# Designing a nanobody against YoeB

Our target was the putative mRNA interferase YoeB, from the Bacteroidota/Chlorobiota group.

Target sequence: MRLVRLDPDAVRDLAWWKGRHPQSVHKVVDLIDSIQHRPFDGPGNPEPLIGQLKGLWSRRIDDTHWLVYDVTADGIRVLACRYKLDEG

Starting nanobody, numbered sequentially rather than by an antibody scheme: DVQLQESGGGSVQAGGSLTLSCTASGLIFYDYVMGWYRQAPGKERELIATIAFGVVIEYKDSVQGRFIITRDNTGDNTKSTVTLQMNRLKPEDTAVYYCNTRNLFTGEETWGQGTRVTVSS

Folding the sequences together gives this model.
Amino acid sequence: MRLVRLDPDAVRDLAWWKGRHPQSVHKVVDLIDSIQHRPFDGPGNPEPLIGQLKGLWSRRIDDTHWLVYDVTADGIRVLACRYKLDEG
Amino acid sequence: DVQLQESGGGSVQAGGSLTLSCTASGLIFYDYVMGWYRQAPGKERELIATIAFGVVIEYKDSVQGRFIITRDNTGDNTKSTVTLQMNRLKPEDTAVYYCNTRNLFTGEETWGQGTRVTVSS
């Protein structure tokens, strides 16, 4: 089991969920817990990211928001949990 | 307001085990990081282990593999107990151990009064 680090941006995103959609907080937390145990498989359609985010992974939170994370041998870093993929 | 109640300290021989417990009340489970810190005489207070929700965030390198932090949630998300199982204790683990809560969003902290752990050689 890898240790999880929440970046400051991810903490701010979680505060946004708490204020705007508190029911979604448990969904985000469940994704983070799943990532800690199975970083490349499980809920939220885990996918490796490409382009400027190459090397990172995503889990889908809802229709317009993703959780973005990095997996290394030493741990897991959650960079964001309100990220919008394919937004122009 | 968050209230903390610590227990489990004491004296043991080197190689022994102790379990520390801290019950926090007056908190919302998802809002707080909980953890354990320690301070030996003449040294700075240092982080031992922290946990957010049920997700383990950090261990001090020298305790990883020997200490295990766990956290439960009881009573409608308003009460939580964090436990530190300390195995294969060494004399250098001798310190006062403090329970801590930190609100993830505001940074507000609450500290326990501390519980003494003494490890004899």
């Amino acid at each position: 089991m890898r240790l999880v680090r929440l970046d400051p941006d991810a903490v701010r995103d979680l505060a946004w969920w708490k204020g705007r959609h508190p029911q979604s907080v448990h969904k985000v937390v469940d994704l983070i817990d799943s990532i800690q145990h199975r970083p490349f498989d499980g809920p939220g359609n885990p996918e490796p990211l490409i382009g400027q985010l190459k090397g990172l992974w995503s889990r889908r939170i809802d229709d317009t928001h993703w959780l973005v994370y990095d997996v290394t041998a030493d741990g897991i870093r959650v960079l964001a949990c309100r990220y919008k993929l394919d937004e122009g | 307001d968050v209230q903390l109640q610590e227990s489990g300290g004491g004296s043991v021989q080197a190689g022994g085990s102790l379990t520390l417990s801290c019950t926090a009340s007056g908190l919302i489970f998802y809002d707080y990081v909980m953890g354990w810190y320690r301070q030996a005489p003449g040294k700075e207070r240092e982080l031992i282990a922290t946990i957010a929700f049920g997700v383990v965030i950090e261990y001090k390198d020298s305790v990883q593999g020997r200490f295990i932090i766990t956290r439960d949630n009881t009573g409608d998300n308003t009460k939580s107990t964090v436990t530190l199982q300390m195995n294969r204790l060494k004399p250098e683990d001798t310190a006062v151990y403090y329970c801590n809560t930190r609100n993830l969003f505001t940074g507000e902290e609450t500290w326990g009064q501390g519980t003494r752990v003494t490890v004899s050689s």

Every structure and outcome here came from computation, not from a laboratory assay.

## Trial 1: Phe53Ile and Ile57Leu

We began with two replacements in the binder's CDR2, Phe53Ile and Ile57Leu. Basically, the pair pushed predicted binding downward. In the starting design, our first baseline, Phe53 rested against the target's Val29, on a helix, and Ile57 against its Val4, on a strand. The variant could not be placed reliably on the target, so there were no new contacts to inspect, and we could not yet tell which replacement mattered. Neither was kept.

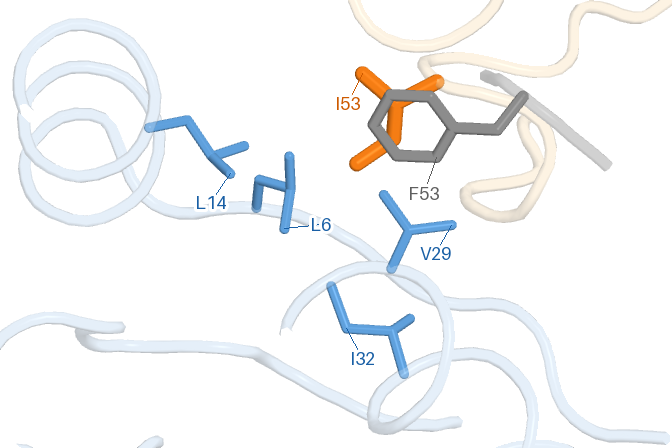
Phe53Ile, with the old side chain in gray, the new one in orange, and the target's Leu6, Leu14, Val29 and Ile32 in blue. Dashes in these pictures mark polar contacts in a single prediction; the description keeps to bonds found in a majority of the models.

## Trial 2: Ile57Leu

With Ile57Leu on its own, the modelled bond with the target was much stronger than in the baseline. Leucine touched the target's Val4 just as isoleucine had, so the contacts did not explain the gain. Perhaps moving the branch one carbon away from the backbone allowed a more comfortable fit. The result also pointed to Phe53Ile as the likely problem in the first trial. Leu57 joined the baseline.

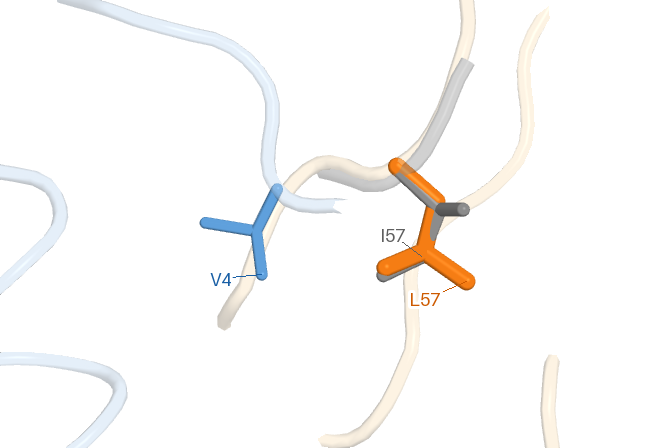
Ile57Leu beside the target's Val4.

## Trial 3: Gly54Thr and Val56Ala

Next came Gly54Thr with Val56Ala, both in CDR2, and the computed verdict was strongly detrimental. Gly54 had only grazed the target's Asp33 and Gln36, and threonine grazed just Asp33. Val56 had done more: it lay against the target's Met1 and Leu3, made a backbone-to-backbone hydrogen bond with Val4, and used its backbone for another to Gln36. Alanine kept only that last bond.

Losing the link to Val4 may have loosened the loop from the target's strand, but with two replacements at once we could not assign the blame. The baseline stood.

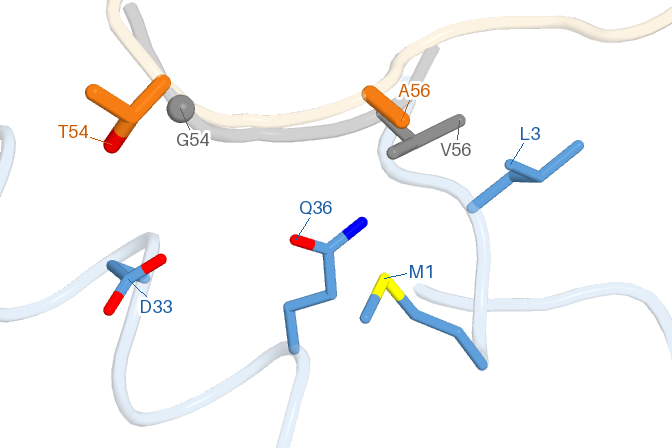
Val56Ala and Gly54Thr near the target's Met1, Leu3, Asp33 and Gln36.

## Trial 4: Asp31Tyr

In CDR1, Asp31Tyr drove predicted binding sharply downward. Asp31 had sat against Lys18, on a target helix, and formed a salt bridge with it. With tyrosine there, no dependable pose emerged. Tyrosine is bulky and uncharged, so it probably forfeited the attraction to the lysine, and it may have crowded the site too. We kept Asp31.

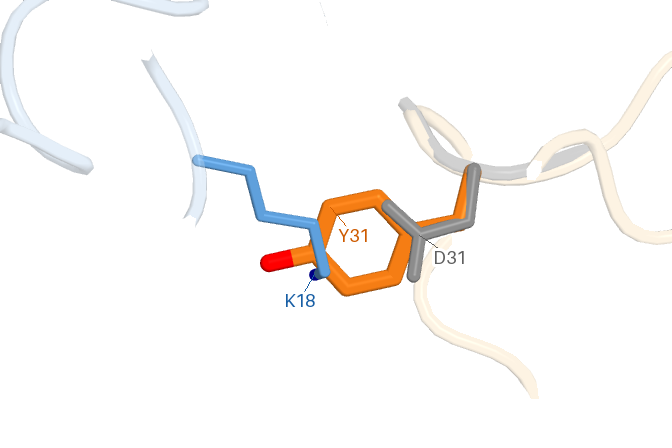
Asp31Tyr laid onto the baseline's pose, next to the target's Lys18.

## Trial 5: Phe105Pro

In the Phe105Pro variant, the predicted bond was far weaker than in the baseline. This CDR3 phenylalanine had covered one face of a target helix, touching Val11, Leu14, Ala15 and Lys18. The proline variant had no trustworthy placement. Proline lacks the reach of an aromatic side chain and also constrains the backbone, and either could account for the loss. Phe105 stayed.

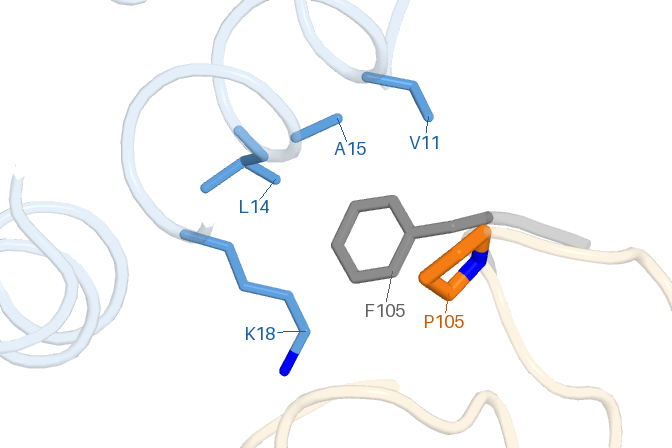
Phe105Pro overlaid on the baseline's pose, with the target's Val11, Leu14, Ala15 and Lys18.

## Trial 6: Val55Glu

Back in CDR2, Val55Glu was computed to be highly detrimental. Valine had nestled between strand and helix, against the target's Val4, Ile32 and Asp33, whereas the glutamate variant gave no reliable complex. Consider those neighbors: two are hydrophobic and one is acidic. A negative charge among them would plausibly be both poorly solvated and repelled. The baseline did not change.

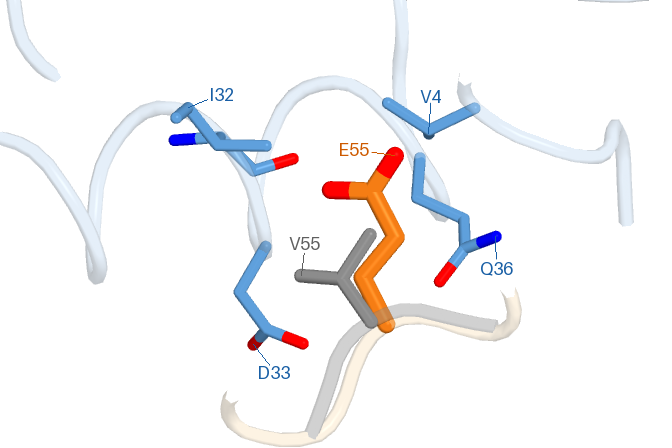
Val55Glu set into the baseline's pose, among the target's Val4, Ile32, Asp33 and Gln36.

## Trial 7: Gly54Met and Val56Leu

Together, Gly54Met and Val56Leu pushed predicted binding upward. Methionine, like glycine, only brushed the target's Asp33 and Gln36. Leu56 preserved both backbone hydrogen bonds, to Val4 and Gln36, and traded the packing with Met1 and Leu3 for packing with Gln36.

Notice that those contacts with Met1 and Leu3 were evidently dispensable. Leucine's new contact might have helped, but neither replacement was tested alone, so the credit belonged to the pair. Both entered the baseline.

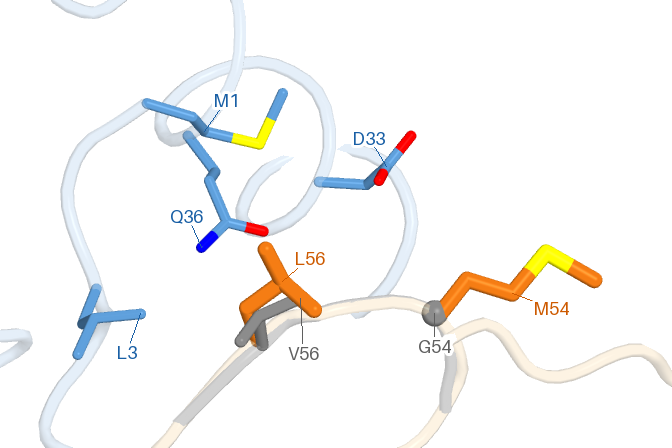
Val56Leu and Gly54Met alongside the target's Met1, Leu3, Asp33 and Gln36.

## Trial 8: Phe53Val and Phe105Met

In the variant combining Phe53Val and Phe105Met, the bond was expected to be much weaker than in the baseline. There, Phe53 lay on the target's Val29, and Phe105 on Val11, Leu14 and Ala15. With both rings gone, the binder could not be positioned with confidence. Valine and methionine are still hydrophobic, which suggested that size or shape mattered at one or both sites, though we could not say which. Neither replacement was carried forward.

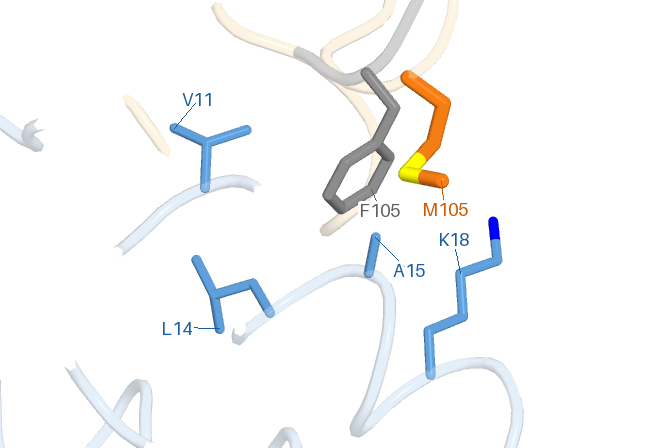
Phe105Met superimposed on the baseline's pose, beside the target's Val11, Leu14, Ala15 and Lys18.

## Trial 9: Leu56Tyr

For Leu56Tyr, the modelled verdict was detrimental. Tyrosine retained both of leucine's backbone hydrogen bonds and its packing with the target's Gln36, and even added a contact with Met1. So the contacts offered no explanation. The larger, more rigid side chain may simply have fitted less well, and touching more of the target was no guarantee of improvement. Leu56 remained.

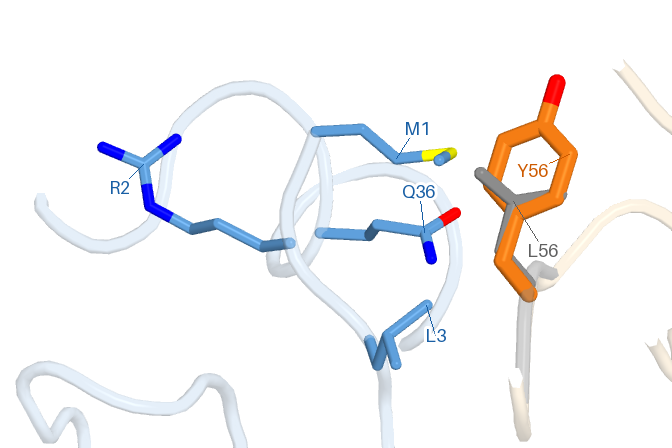
Leu56Tyr with the target's Met1, Arg2, Leu3 and Gln36.

## Trial 10: Leu104Phe

Basically, Leu104Phe in CDR3 sent predicted binding steeply downward. Leucine had touched only the target's Val11, while phenylalanine reached Leu6, Val11 and Leu14, and the binder's neighboring Phe105 picked up Lys18.

Locally that looked attractive, but elsewhere the binder's Tyr30 lost its packing with Val25, Asp31 with Lys18, and Leu57 with Val4. The bigger side chain seemed to have shifted the whole binder, at a cost to both other loops. We stayed with Leu104.

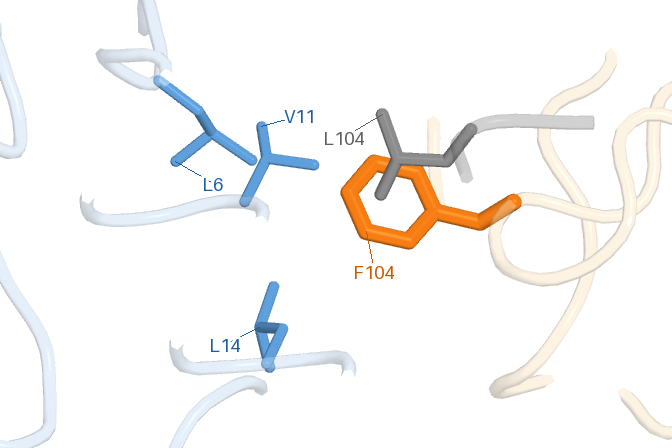
Leu104Phe facing the target's Leu6, Val11 and Leu14.

## Trial 11: Val55Asn

In the Val55Asn variant, the computed bond was far weaker than in the baseline. Valine's fit against the target's Val4, Ile32 and Asp33 again gave way to an unresolved pose. Asparagine is neutral and fairly close to valine in size, so charge repulsion could not explain both results at this position. The simpler inference was that the site disfavored polar side chains. Val55 was retained.

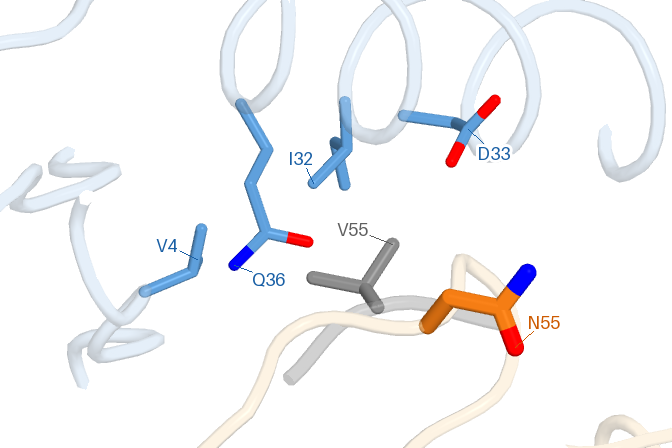
Val55Asn laid onto the baseline's pose, near the target's Val4, Ile32, Asp33 and Gln36.

## Trial 12: Phe53Trp

We then came to Phe53Trp, and the predicted verdict was beneficial. Phenylalanine had rested on the target's Val29 alone. Tryptophan kept that contact and added Leu6, Leu14 and Ile32, spanning the strand and both helices. Its double ring apparently filled a hydrophobic hollow that phenylalanine had only partly occupied. That would also fit the poor showing of the variants with isoleucine or valine here. Trp53 became part of the baseline.

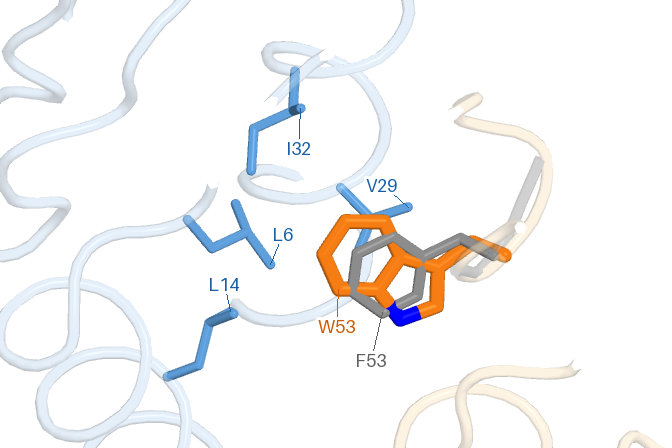
Phe53Trp amid the target's Leu6, Leu14, Val29 and Ile32.

## Trial 13: Tyr30Thr

Tyr30Thr, in CDR1, moved predicted binding essentially nowhere. Tyrosine had lain along a target helix, touching Val25, His26 and Val29, and threonine reached only Val25. The contacts with His26 and Val29 therefore seemed to contribute little, a reminder that an aromatic ring at an interface is not always an anchor. With nothing gained, the baseline kept Tyr30.

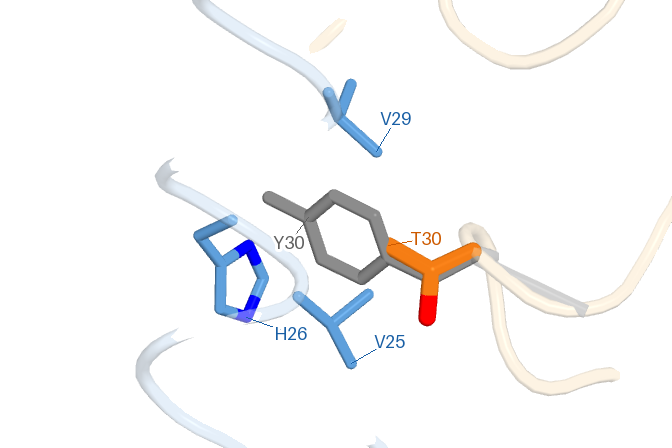
Tyr30Thr by the target's Val25, His26 and Val29.

## Trial 14: Trp53Ser

With Trp53Ser, the modelled bond was much weaker than in the baseline. Where tryptophan had engaged the target's Leu6, Leu14, Val29 and Ile32, serine scarcely reached Val29. The effects spread, too: the binder's Leu56 swapped its packing from Gln36 to Leu3, and Phe105 lost Val11. A small polar side chain presumably left the hollow empty and the binder less firmly seated. Trp53 stayed.

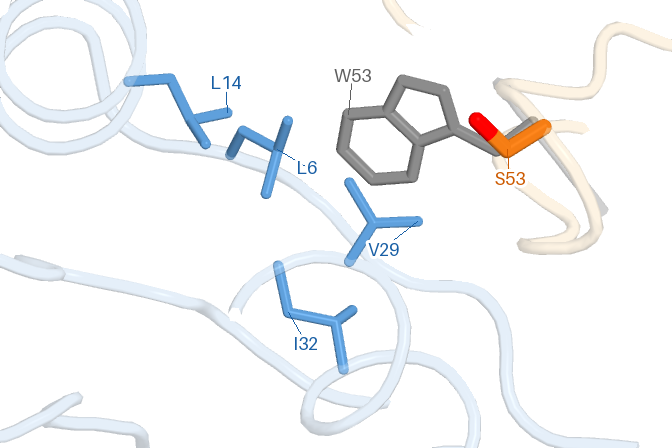
Trp53Ser with the target's Leu6, Leu14, Val29 and Ile32.

## Trial 15: Phe105Pro

Phe105Pro came up again, now on the baseline carrying Met54, Leu56 and Trp53, and it was computed to be detrimental. This time we had a pose to examine. Phenylalanine's packing with the target's Val11, Leu14, Ala15 and Lys18 shrank to a glancing touch on Val11, and the binder's Leu56 no longer lay against Gln36. The penalty was milder than before, perhaps because the revised CDR2 held the complex together. We kept Phe105.

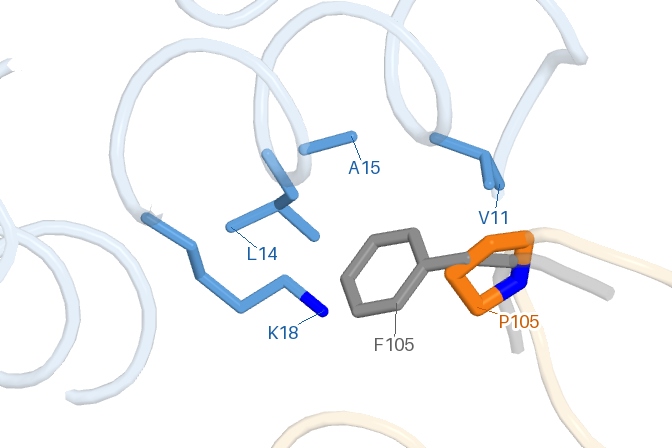
Phe105Pro opposite the target's Val11, Leu14, Ala15 and Lys18.

## Trial 16: Leu56Asp

Leu56Asp pushed predicted binding downward. The backbone hydrogen bonds to the target's Val4 and Gln36 survived, but the side chain now leaned on Met1 instead of Gln36. Since tyrosine had also kept those bonds and fallen short, the side chain seemed to matter in its own right, with a medium-sized aliphatic group fitting better than a charged or bulky one. Leu56 stayed in the baseline.

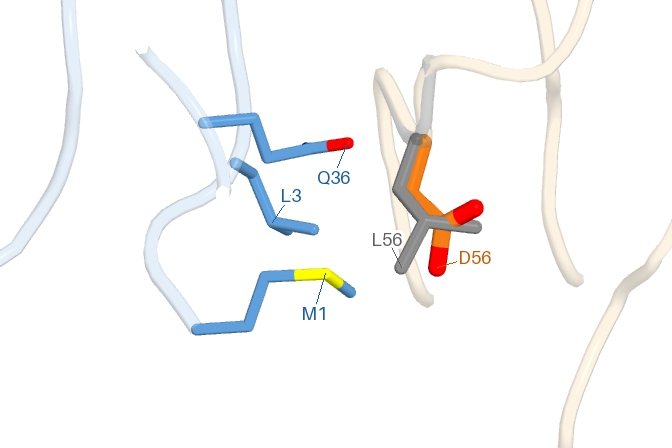
Leu56Asp near the target's Met1, Leu3 and Gln36.

## Trial 17: Ile28Leu

In the Ile28Leu variant, the predicted bond was about as strong as in the baseline. This CDR1 isoleucine had only skimmed the target's Lys18, and leucine made no consistent contact, as one might expect at the rim of an interface. The binder's Leu56 also lost its packing with Gln36 at no evident cost, which argued against that contact being decisive. Ile28 was retained.

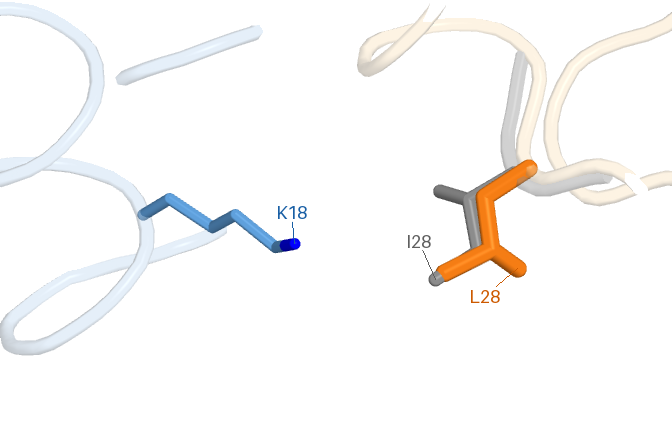
Ile28Leu and the target's Lys18.

## What this target wanted from a binder

The best design overall came from trial 12 and carried Phe53Trp, Gly54Met, Val56Leu and Ile57Leu. Its interface was modelled with confidence, and it was predicted to bind far better than the starting nanobody.

Final sequence: DVQLQESGGGSVQAGGSLTLSCTASGLIFYDYVMGWYRQAPGKERELIATIAWMVLLEYKDSVQGRFIITRDNTGDNTKSTVTLQMNRLKPEDTAVYYCNTRNLFTGEETWGQGTRVTVSS

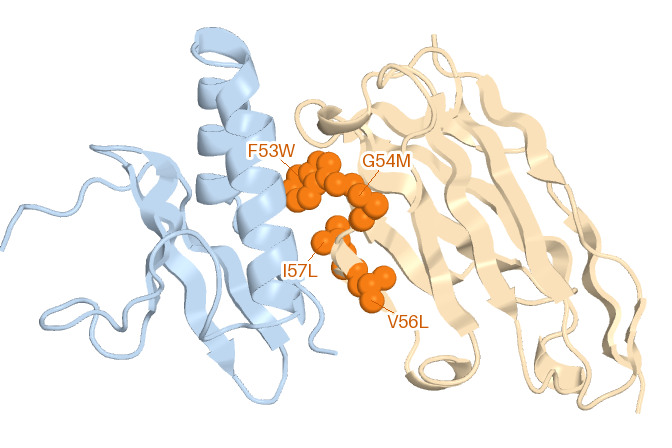
The whole final complex, with the target in pale blue, the binder in pale orange, and the side chains that differ from the start as orange spheres.

Above all, the predictions favored hydrophobic side chains of the right size and shape in the binder's CDR2. Position 53 did best with tryptophan, reaching the target's Leu6, Leu14, Val29 and Ile32. Position 55 favored nonpolar valine against Val4, Ile32 and Asp33, and position 57 favored leucine beside Val4. At 56, the preferred residue was leucine, introduced together with Met54, with its backbone bonded to the target's Val4 and Gln36.

On the other loops, the predictions favored the broad ring of Phe105 over the target's Val11-to-Lys18 helix, the smaller Leu104 next to it, and acidic Asp31 paired with Lys18. Binder positions 28 and 30 tolerated the one replacement each received, and Tyr59, which touched the target's Leu3, went untested.

The things to avoid, by these predictions, were smaller side chains at 53, polar ones at 55, tyrosine or aspartate at 56, proline at 105, and giving up the salt bridge at 31. Extra bulk was favored where it appeared to fill a hollow, as at 53, and disfavored where it disturbed the rest of the interface, as at 104.